The surface this binder covers on its target, a TfoX/Sxy family protein from Pseudomonadota, consists mostly of strands and their connecting loops, with a helix at one edge. It mixes aromatic and other nonpolar side chains with several arginines. The binder is a 125-residue nanobody that makes most of its contacts through CDR3, with additions from CDR2 and the framework.

Target sequence: MANSLAGEVAYTLRGLGDVEVRRFFAGSSLRLGGVQFAFVMKGVLYLRVNDLTRGKFEDAGCKPFSYAGGDRKMTVASYYEAPADVMEDPSMLRRWVRDAHRAAIQAKSAGRRGWQRRAKRT

Starting nanobody: QVQLQESGGGTVQPGGSLKLSCSAAPEFYSRLKVMGWFRQAPGQEREFVAGIALSSGSTYYADSVKGRFTISRDNAMNAVYLQMNSVKAEDTAVYYCAASYLPFLTDEEEFYPYWGQGTQVTVSS

Backbone model:
């Protein structure tokens, strides 16, 4: 049964809104308002980061998600493992998830603004 | 270096059909776990269209194309396909094939490190 970590996290976060869990082959996506803010893979929760929040993950010794891609290591630098002390404290987890959700929303907005800037330049 | 080759793009009338293909060299394809299609229209961000897990055949579709588009794979031909039916003007875009060694079928493009160069689909009357 794969209702493990992703389901438990979604339950802890229900006060933030309708947290949707979508299961994708080897992992589970966690979404708020249709926007992925986290995913679970092999029992580890990864949270969306941006340049403002990455430092607190690195200070906690957390690493970005990576996997073996053919002959080299592939890194998805926009997602970092959640610190153990965050996972153990529901209040802390909710705060870090709010930051992750904001980072995910900002990433979508930056993509739209980047397109608009490119179009204006031409 | 391009390792994915799209084909089948072109002009189609609204309500019509078109089939896109994406192929890869056998040695590369044999190591892939998921493949998918993204598209980018002028003035828009690139968006997910459909994806498929190559071993199981499990699929995932963007809401905007459910019921109209079908993704399929042919592992013997080292290819995936996107059958586009009942096309609309909003389907006009450059369609990109994408692939990953990660067995995580997702709609976020940064999980797909390998991309084709794109094929244009134009829906016009």
């Amino acid at each position: 049964m794969a209702n493990s970590l992703a389901g438990e996290v979604a339950y802890t976060l229900r006060g933030l809104g309708d947290v949707e869990v979508r299961r994708f082959f080897a992992g589970s996506s966690l979404r708020l308002g249709g926007v992925q803010f986290a995913f679970v893979m092999k029992g580890v929760l990864y949270l969306r980061v941006n340049d403002l929040t990455r430092g607190k993950f690195e200070d906690a010794g957390c690493k970005p998600f990576s996997y073996a891609g053919g002959d080299r290591k592939m890194t998805v630098a926009s997602y970092y493992e959640a610190p153990a002390d965050v996972m153990e404290d529901p209040s802390m987890l909710r705060r870090w998830v709010r930051d992750a959700h904001r980072a995910a929303i900002q990433a979508k907005s930056a993509g739209r603004r980047g397109w608009q800037r490119r179009a204006k330049r031409t | 270096q391009v390792q994915l080759q799209e084909s089948g793009g072109g002009t189609v009338q609204p309500g019509g059909s078109l089939k896109l293909s994406c192929s890869a060299a056998p040695e590369f394809y044999s190591r892939l776990k998921v493949m998918g299609w993204f598209r980018q229209a002028p003035g828009q961000e690139r968006e997910f269209v459909a994806g498929i897990a190559l071993s199981s055949g499990s699929t995932y579709y963007a809401d905007s194309v459910k019921g109209r588009f079908t993704i399929s794979r042919d592992n013997a031909m080292n290819a995936v396909y996107l059958q586009m039916n009942s096309v609309k003007a909003e389907d006009t875009a450059v369609y990109y094939c994408a692939a990953s060694y990660l067995p995580f079928l997702t709609d976020e493009e940064e999980f797909y490190p390998y991309w084709g160069q794109g094929t244009q689909v134009t829906v016009s009357s």

Residues are numbered sequentially along each chain, not by an antibody scheme. All structures and binding effects here are computed and would need experiments to confirm them. Each variant is built on and compared with the template, meaning the best design so far, which at first is the starting nanobody.

If L102R is tested, it should come out far behind the template. Leu102, in the binder's CDR3, rests against the target's Phe65 and Tyr67. With arginine there, no reliable pose emerges and the new contacts are unknown. A likely explanation is that this aromatic patch cannot repay the cost of drawing a charged group out of water.

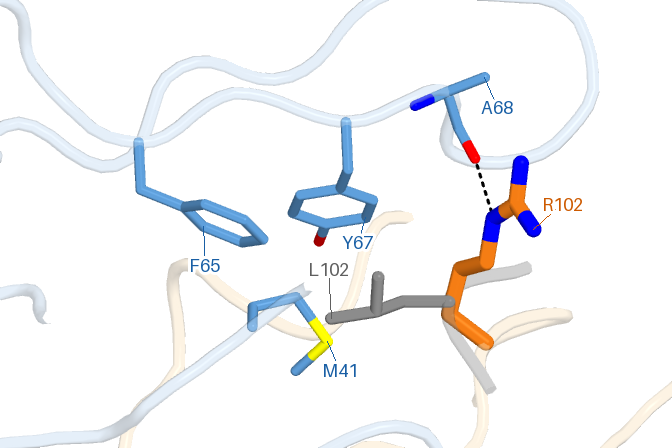
The L102R replacement beside target Met41, Phe65, Tyr67 and Ala68, with the old side chain gray, the new one orange and target residues blue. These views use one predicted model apiece and draw its polar contacts as dashes; only those that persist from model to model count as bonds in the text.

Assuming the binder acquires E108R, the complex is predicted to be much less stable. Glu108 of CDR3 forms a salt bridge with the target's Arg48, hydrogen-bonds to Tyr79 and lies against Gln36. The variant's placement is uncertain, but reversing the charge would remove the salt bridge and set one arginine against another.

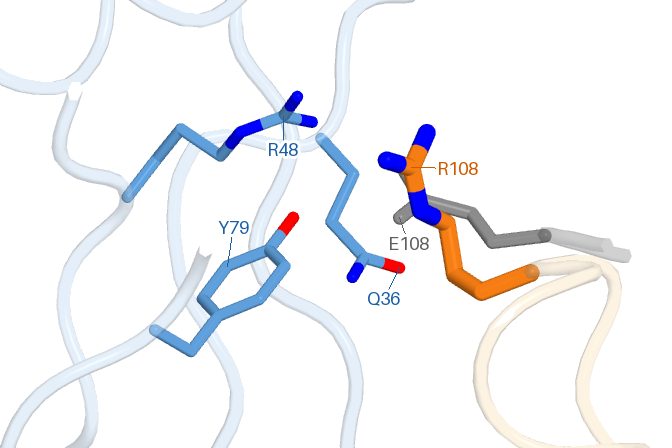
E108R with target Gln36, Arg48 and Tyr79.

What F104W does in the prediction is reduce binding sharply. The binder's Phe104, also in CDR3, sits among the target's Phe24, Gly27, Phe39 and Met41. Tryptophan preserves aromatic character, yet gives no trustworthy pose. Its larger ring system may not fit a space bounded partly by the target's backbone.

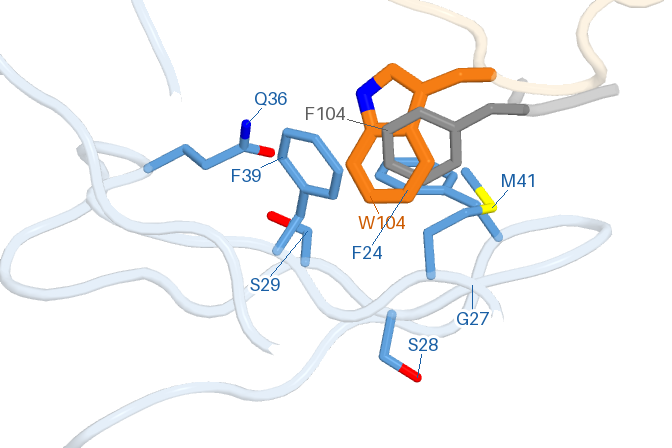
F104W among target Phe24, Gly27, Ser28, Ser29, Gln36, Phe39 and Met41.

With P103N in place, the binder is expected to hold the target about as tightly as before. Pro103 of CDR3 lies on the target loop residues Phe25 and Ala26, and its backbone hydrogen-bonds to that of Ala26. Asparagine loses the packing on Ala26 but keeps the hydrogen bond and the Phe25 contact, so the proline ring seems dispensable. With no gain, the template stays.

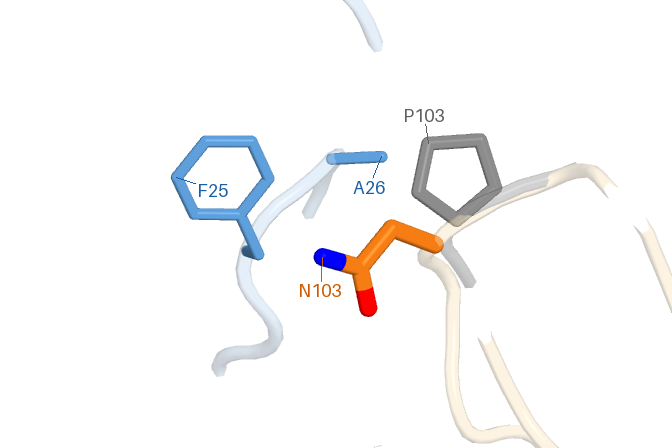
P103N next to target Phe25 and Ala26.

Of the template and the L102Q variant, the better predicted binder is the template, by a wide margin. Glutamine puts a neutral amide where leucine meets the target's Phe65 and Tyr67, and the binder cannot be placed with confidence. Charge alone therefore seems not to explain the arginine result, since both replacements give up a compact nonpolar side chain.

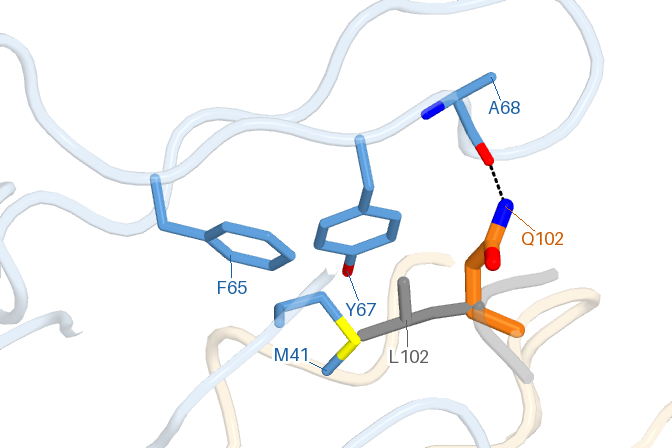
L102Q with target Met41, Phe65, Tyr67 and Ala68.

If F104L is tested, it should finish well behind the template. Leucine is nonpolar, but lacks the flat ring that the binder's Phe104 presents to the target's Phe24, Gly27, Phe39 and Met41. The model settles on no dependable pose. Taken with tryptophan, this suggests a site sensitive to both size and shape.

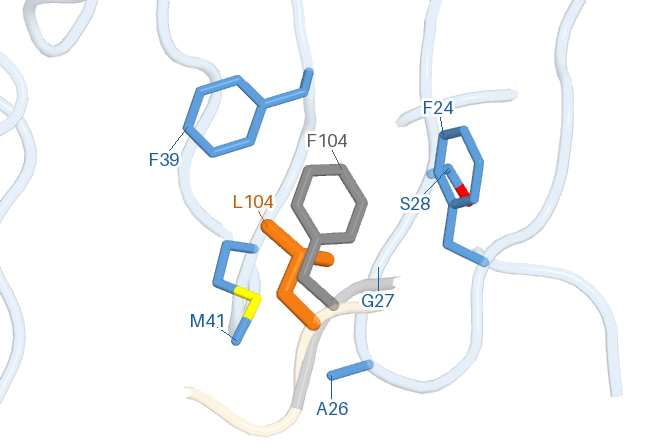
F104L among target Phe24, Ala26, Gly27, Ser28, Phe39 and Met41.

Should the binder acquire L105W, the modelled complex becomes less stable. Leu105 in CDR3 only grazes the target's Phe24 and Phe25. A larger aromatic could in principle extend that contact, but the variant's pose is doubtful. The indole may crowd the target or disturb the binder's own loop.

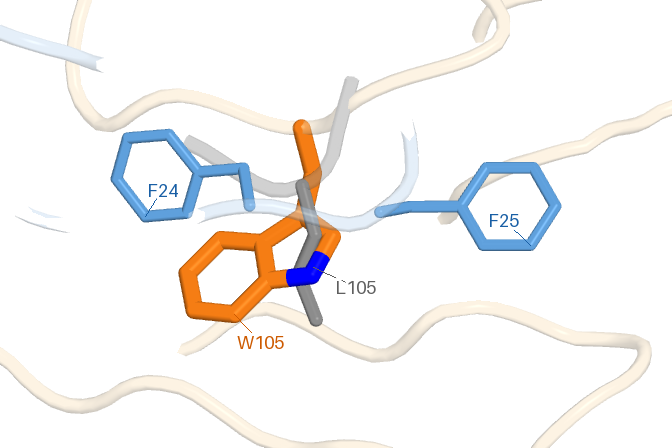
L105W beside target Phe24 and Phe25.

The computed effect of P103W is to reduce binding. No convincing pose remains to show whether the packing on the target's Phe25 and Ala26, or the backbone hydrogen bond to Ala26, survives. Because asparagine is tolerated here, the bulk of tryptophan is a likelier cause than the loss of proline.

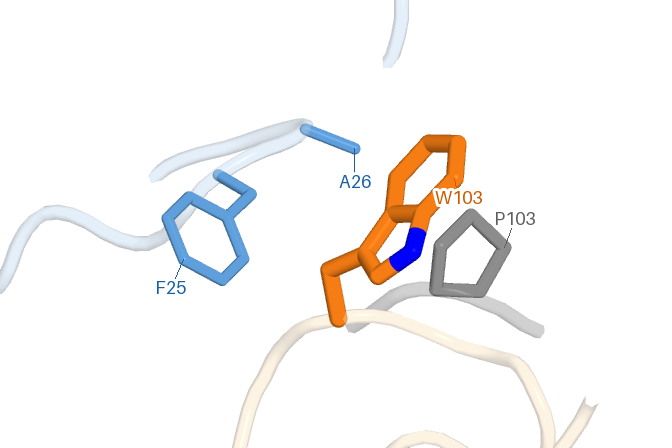
P103W next to target Phe25 and Ala26.

Once T106S is introduced, the binder is predicted to bind much more tightly. Thr106 of CDR3 brushes the target's Phe24 and Gln36, while serine brushes only Phe24. The gains appear in its neighbours: the binder's Phe104 now also packs against target Ser28, and its Asp107 against target Phe24. Removing a methyl group while keeping the hydroxyl may let the loop settle closer. This variant becomes the template.

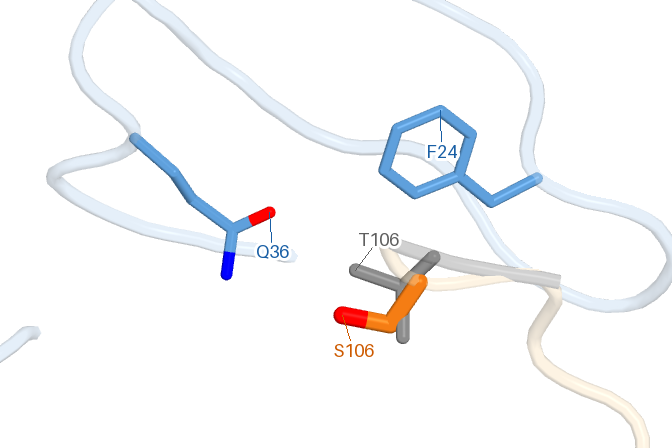
T106S with target Phe24 and Gln36.

Between the new template and its Y60S variant, the prediction strongly favors the template. Tyr60, in the binder's CDR2, hydrogen-bonds to the target's Arg22 and packs against both Arg22 and Phe24. Serine makes no lasting contact with the target. It retains a hydroxyl, but apparently lacks the reach and ring surface needed to span this gap.

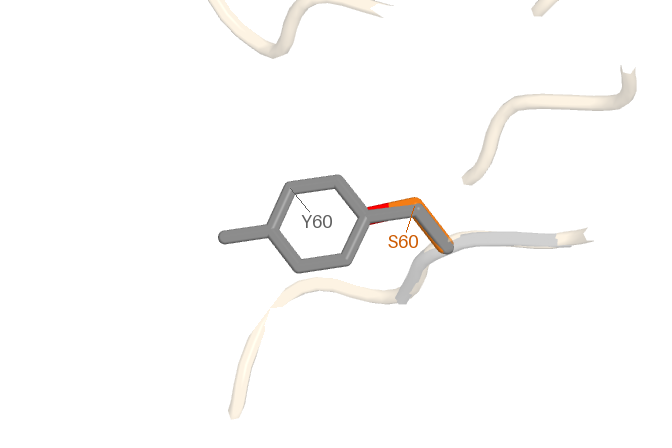
Y60S, with the old binder laid onto the new pose and no target residue near enough to be drawn.

If L102Y is tested, it should fall far behind the template. In the current template, the binder's Leu102 touches the target's Met41 as well as Phe65 and Tyr67. Tyrosine offers a ring to these neighbours, but yields no credible pose. All three replacements tried here are longer and more polar than leucine, and either property could be responsible.

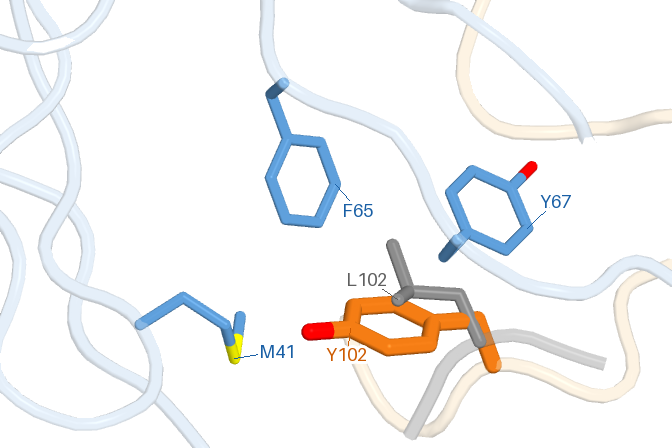
L102Y with target Met41, Phe65 and Tyr67.

Assuming the binder takes on S106L, the complex is expected to be far less stable. The binder's Ser106 makes only glancing contact with the target's Phe24, and with leucine the pose is unresolved. Serine outperforms both threonine and leucine, which suggests that a small side chain is valuable here because it leaves room for the loop to seat.

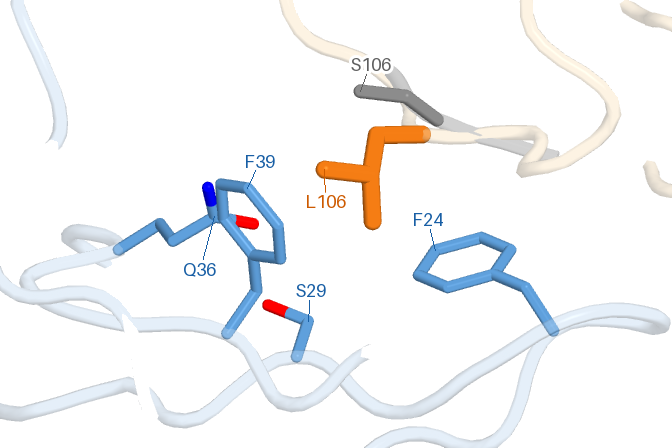
S106L near target Phe24, Ser29, Gln36 and Phe39.

What F104I does, in the model, is weaken binding greatly. Isoleucine still packs on the target's Phe24, Phe39 and Met41 and picks up Phe65, but loses phenylalanine's contacts with Gly27 and Ser28. Elsewhere, the binder's Val34 comes away from target Phe25, and its Tyr60 and Leu105 from target Phe24. The phenyl ring thus seems to position the surrounding interface in a way that none of the three substitutes matches.

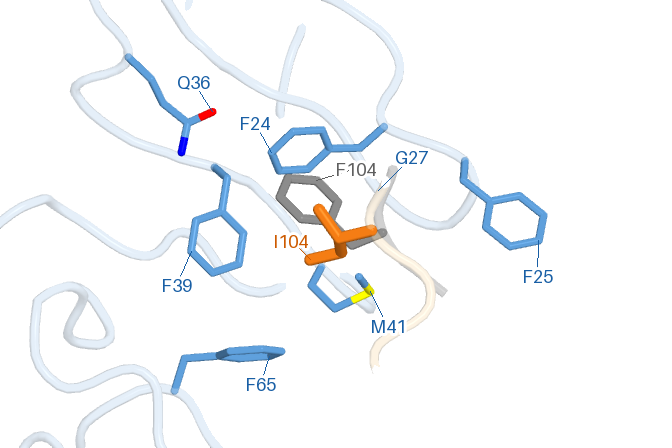
F104I among target Phe24, Phe25, Gly27, Gln36, Phe39, Met41 and Phe65.

Once the binder carries F111S, it should bind the target much more loosely. Phe111, late in CDR3, covers a nonpolar patch formed by the target's Phe39, Phe65, Val76 and Tyr79. The variant's position on the target is uncertain, but a small polar serine would presumably leave most of that patch unfilled.

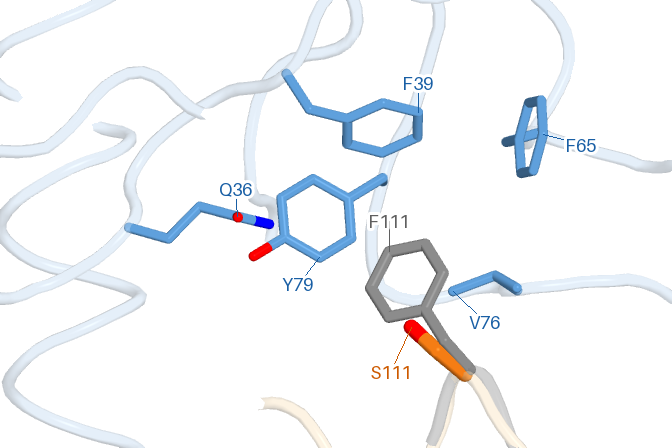
F111S, with the variant laid onto the earlier design's pose, beside target Gln36, Phe39, Phe65, Val76 and Tyr79.

Of the template and the S55M variant, the template is the better binder by computation. Ser55 in CDR2 lies just within reach of the target's Phe25. Methionine, though longer and more hydrophobic, forms no persistent contact with the target. Losing so faint a touch does not readily explain the decline.

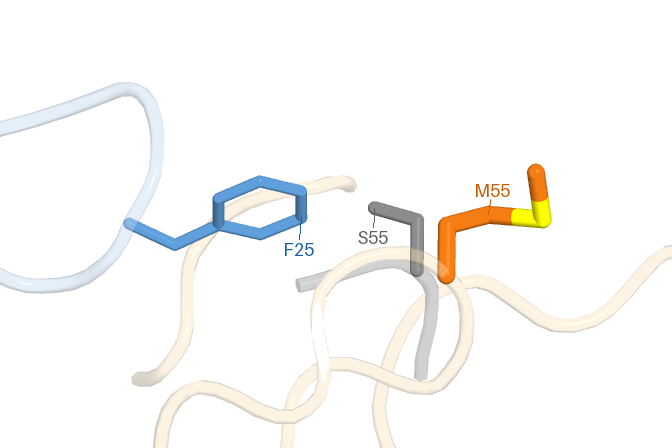
S55M with target Phe25.

If K33A is tested, it should come out ahead of the template. Lys33, in the binder's CDR1, only skims the target's Phe25, and alanine does the same. The contacts change in CDR3 instead, where Glu110 gives up its salt bridge with target Arg48 and gains hydrogen bonds to the backbone of Ala77 and Ser78. Removing a positive charge may help against an arginine-rich surface, though the local contacts do not account for the improvement. This variant becomes the template.

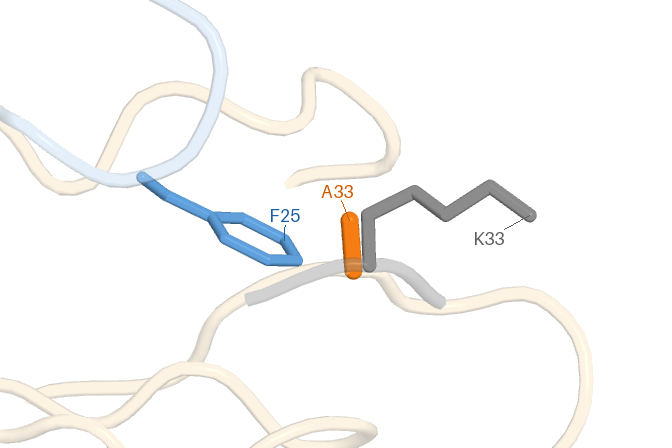
K33A with target Phe25.

The best design overall carries T106S and K33A. It is predicted to bind far better than the starting nanobody, with moderate confidence in the modelled interface.

Final nanobody: QVQLQESGGGTVQPGGSLKLSCSAAPEFYSRLAVMGWFRQAPGQEREFVAGIALSSGSTYYADSVKGRFTISRDNAMNAVYLQMNSVKAEDTAVYYCAASYLPFLSDEEEFYPYWGQGTQVTVSS

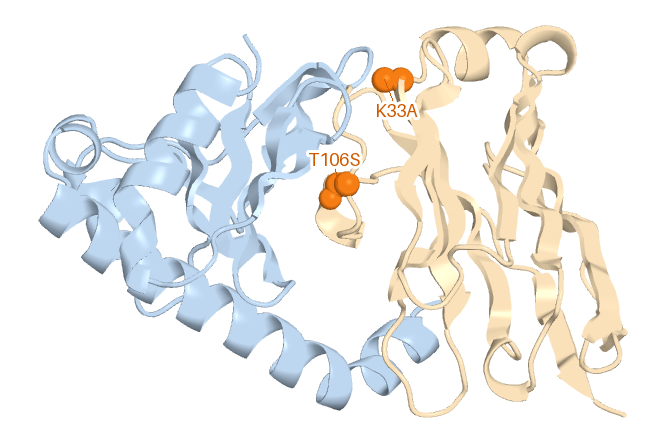
The whole final complex, with the target pale blue, the binder pale orange and side chains that differ from the start shown as orange spheres.

On this target, the predictions favor closely fitted nonpolar side chains from CDR3. These are leucine at binder position 102 against the target's Met41, Phe65 and Tyr67, phenylalanine at 104 against Phe24, Gly27, Ser28, Phe39 and Met41, and phenylalanine at 111 against Phe39, Val76 and Tyr79. From CDR2, they favor tyrosine at 60, which reaches the target's Arg22 and Phe24. Binder position 103 accepts proline or asparagine, both of which keep the backbone hydrogen bond to target Ala26.

Around this core, the predictions favor acidic residues facing the target's arginines. Glu108 of the binder pairs with target Arg48, and reversing its charge is costly. In the final model, the binder's Asp107 and Glu109 also pair with target Arg31 and Arg118, while its Glu110 hydrogen-bonds to Ala77 and Ser78, though none of these acidic residues is tested by replacement.

Where the binder only grazes the target, the predictions lean toward small side chains, with serine at 106 and alanine at 33. They argue against added bulk at 55, 103, 105 and 106, longer polar side chains at 102, a larger ring or an aliphatic substitute at 104, and trimming the aromatics at 60 or 111 to serine.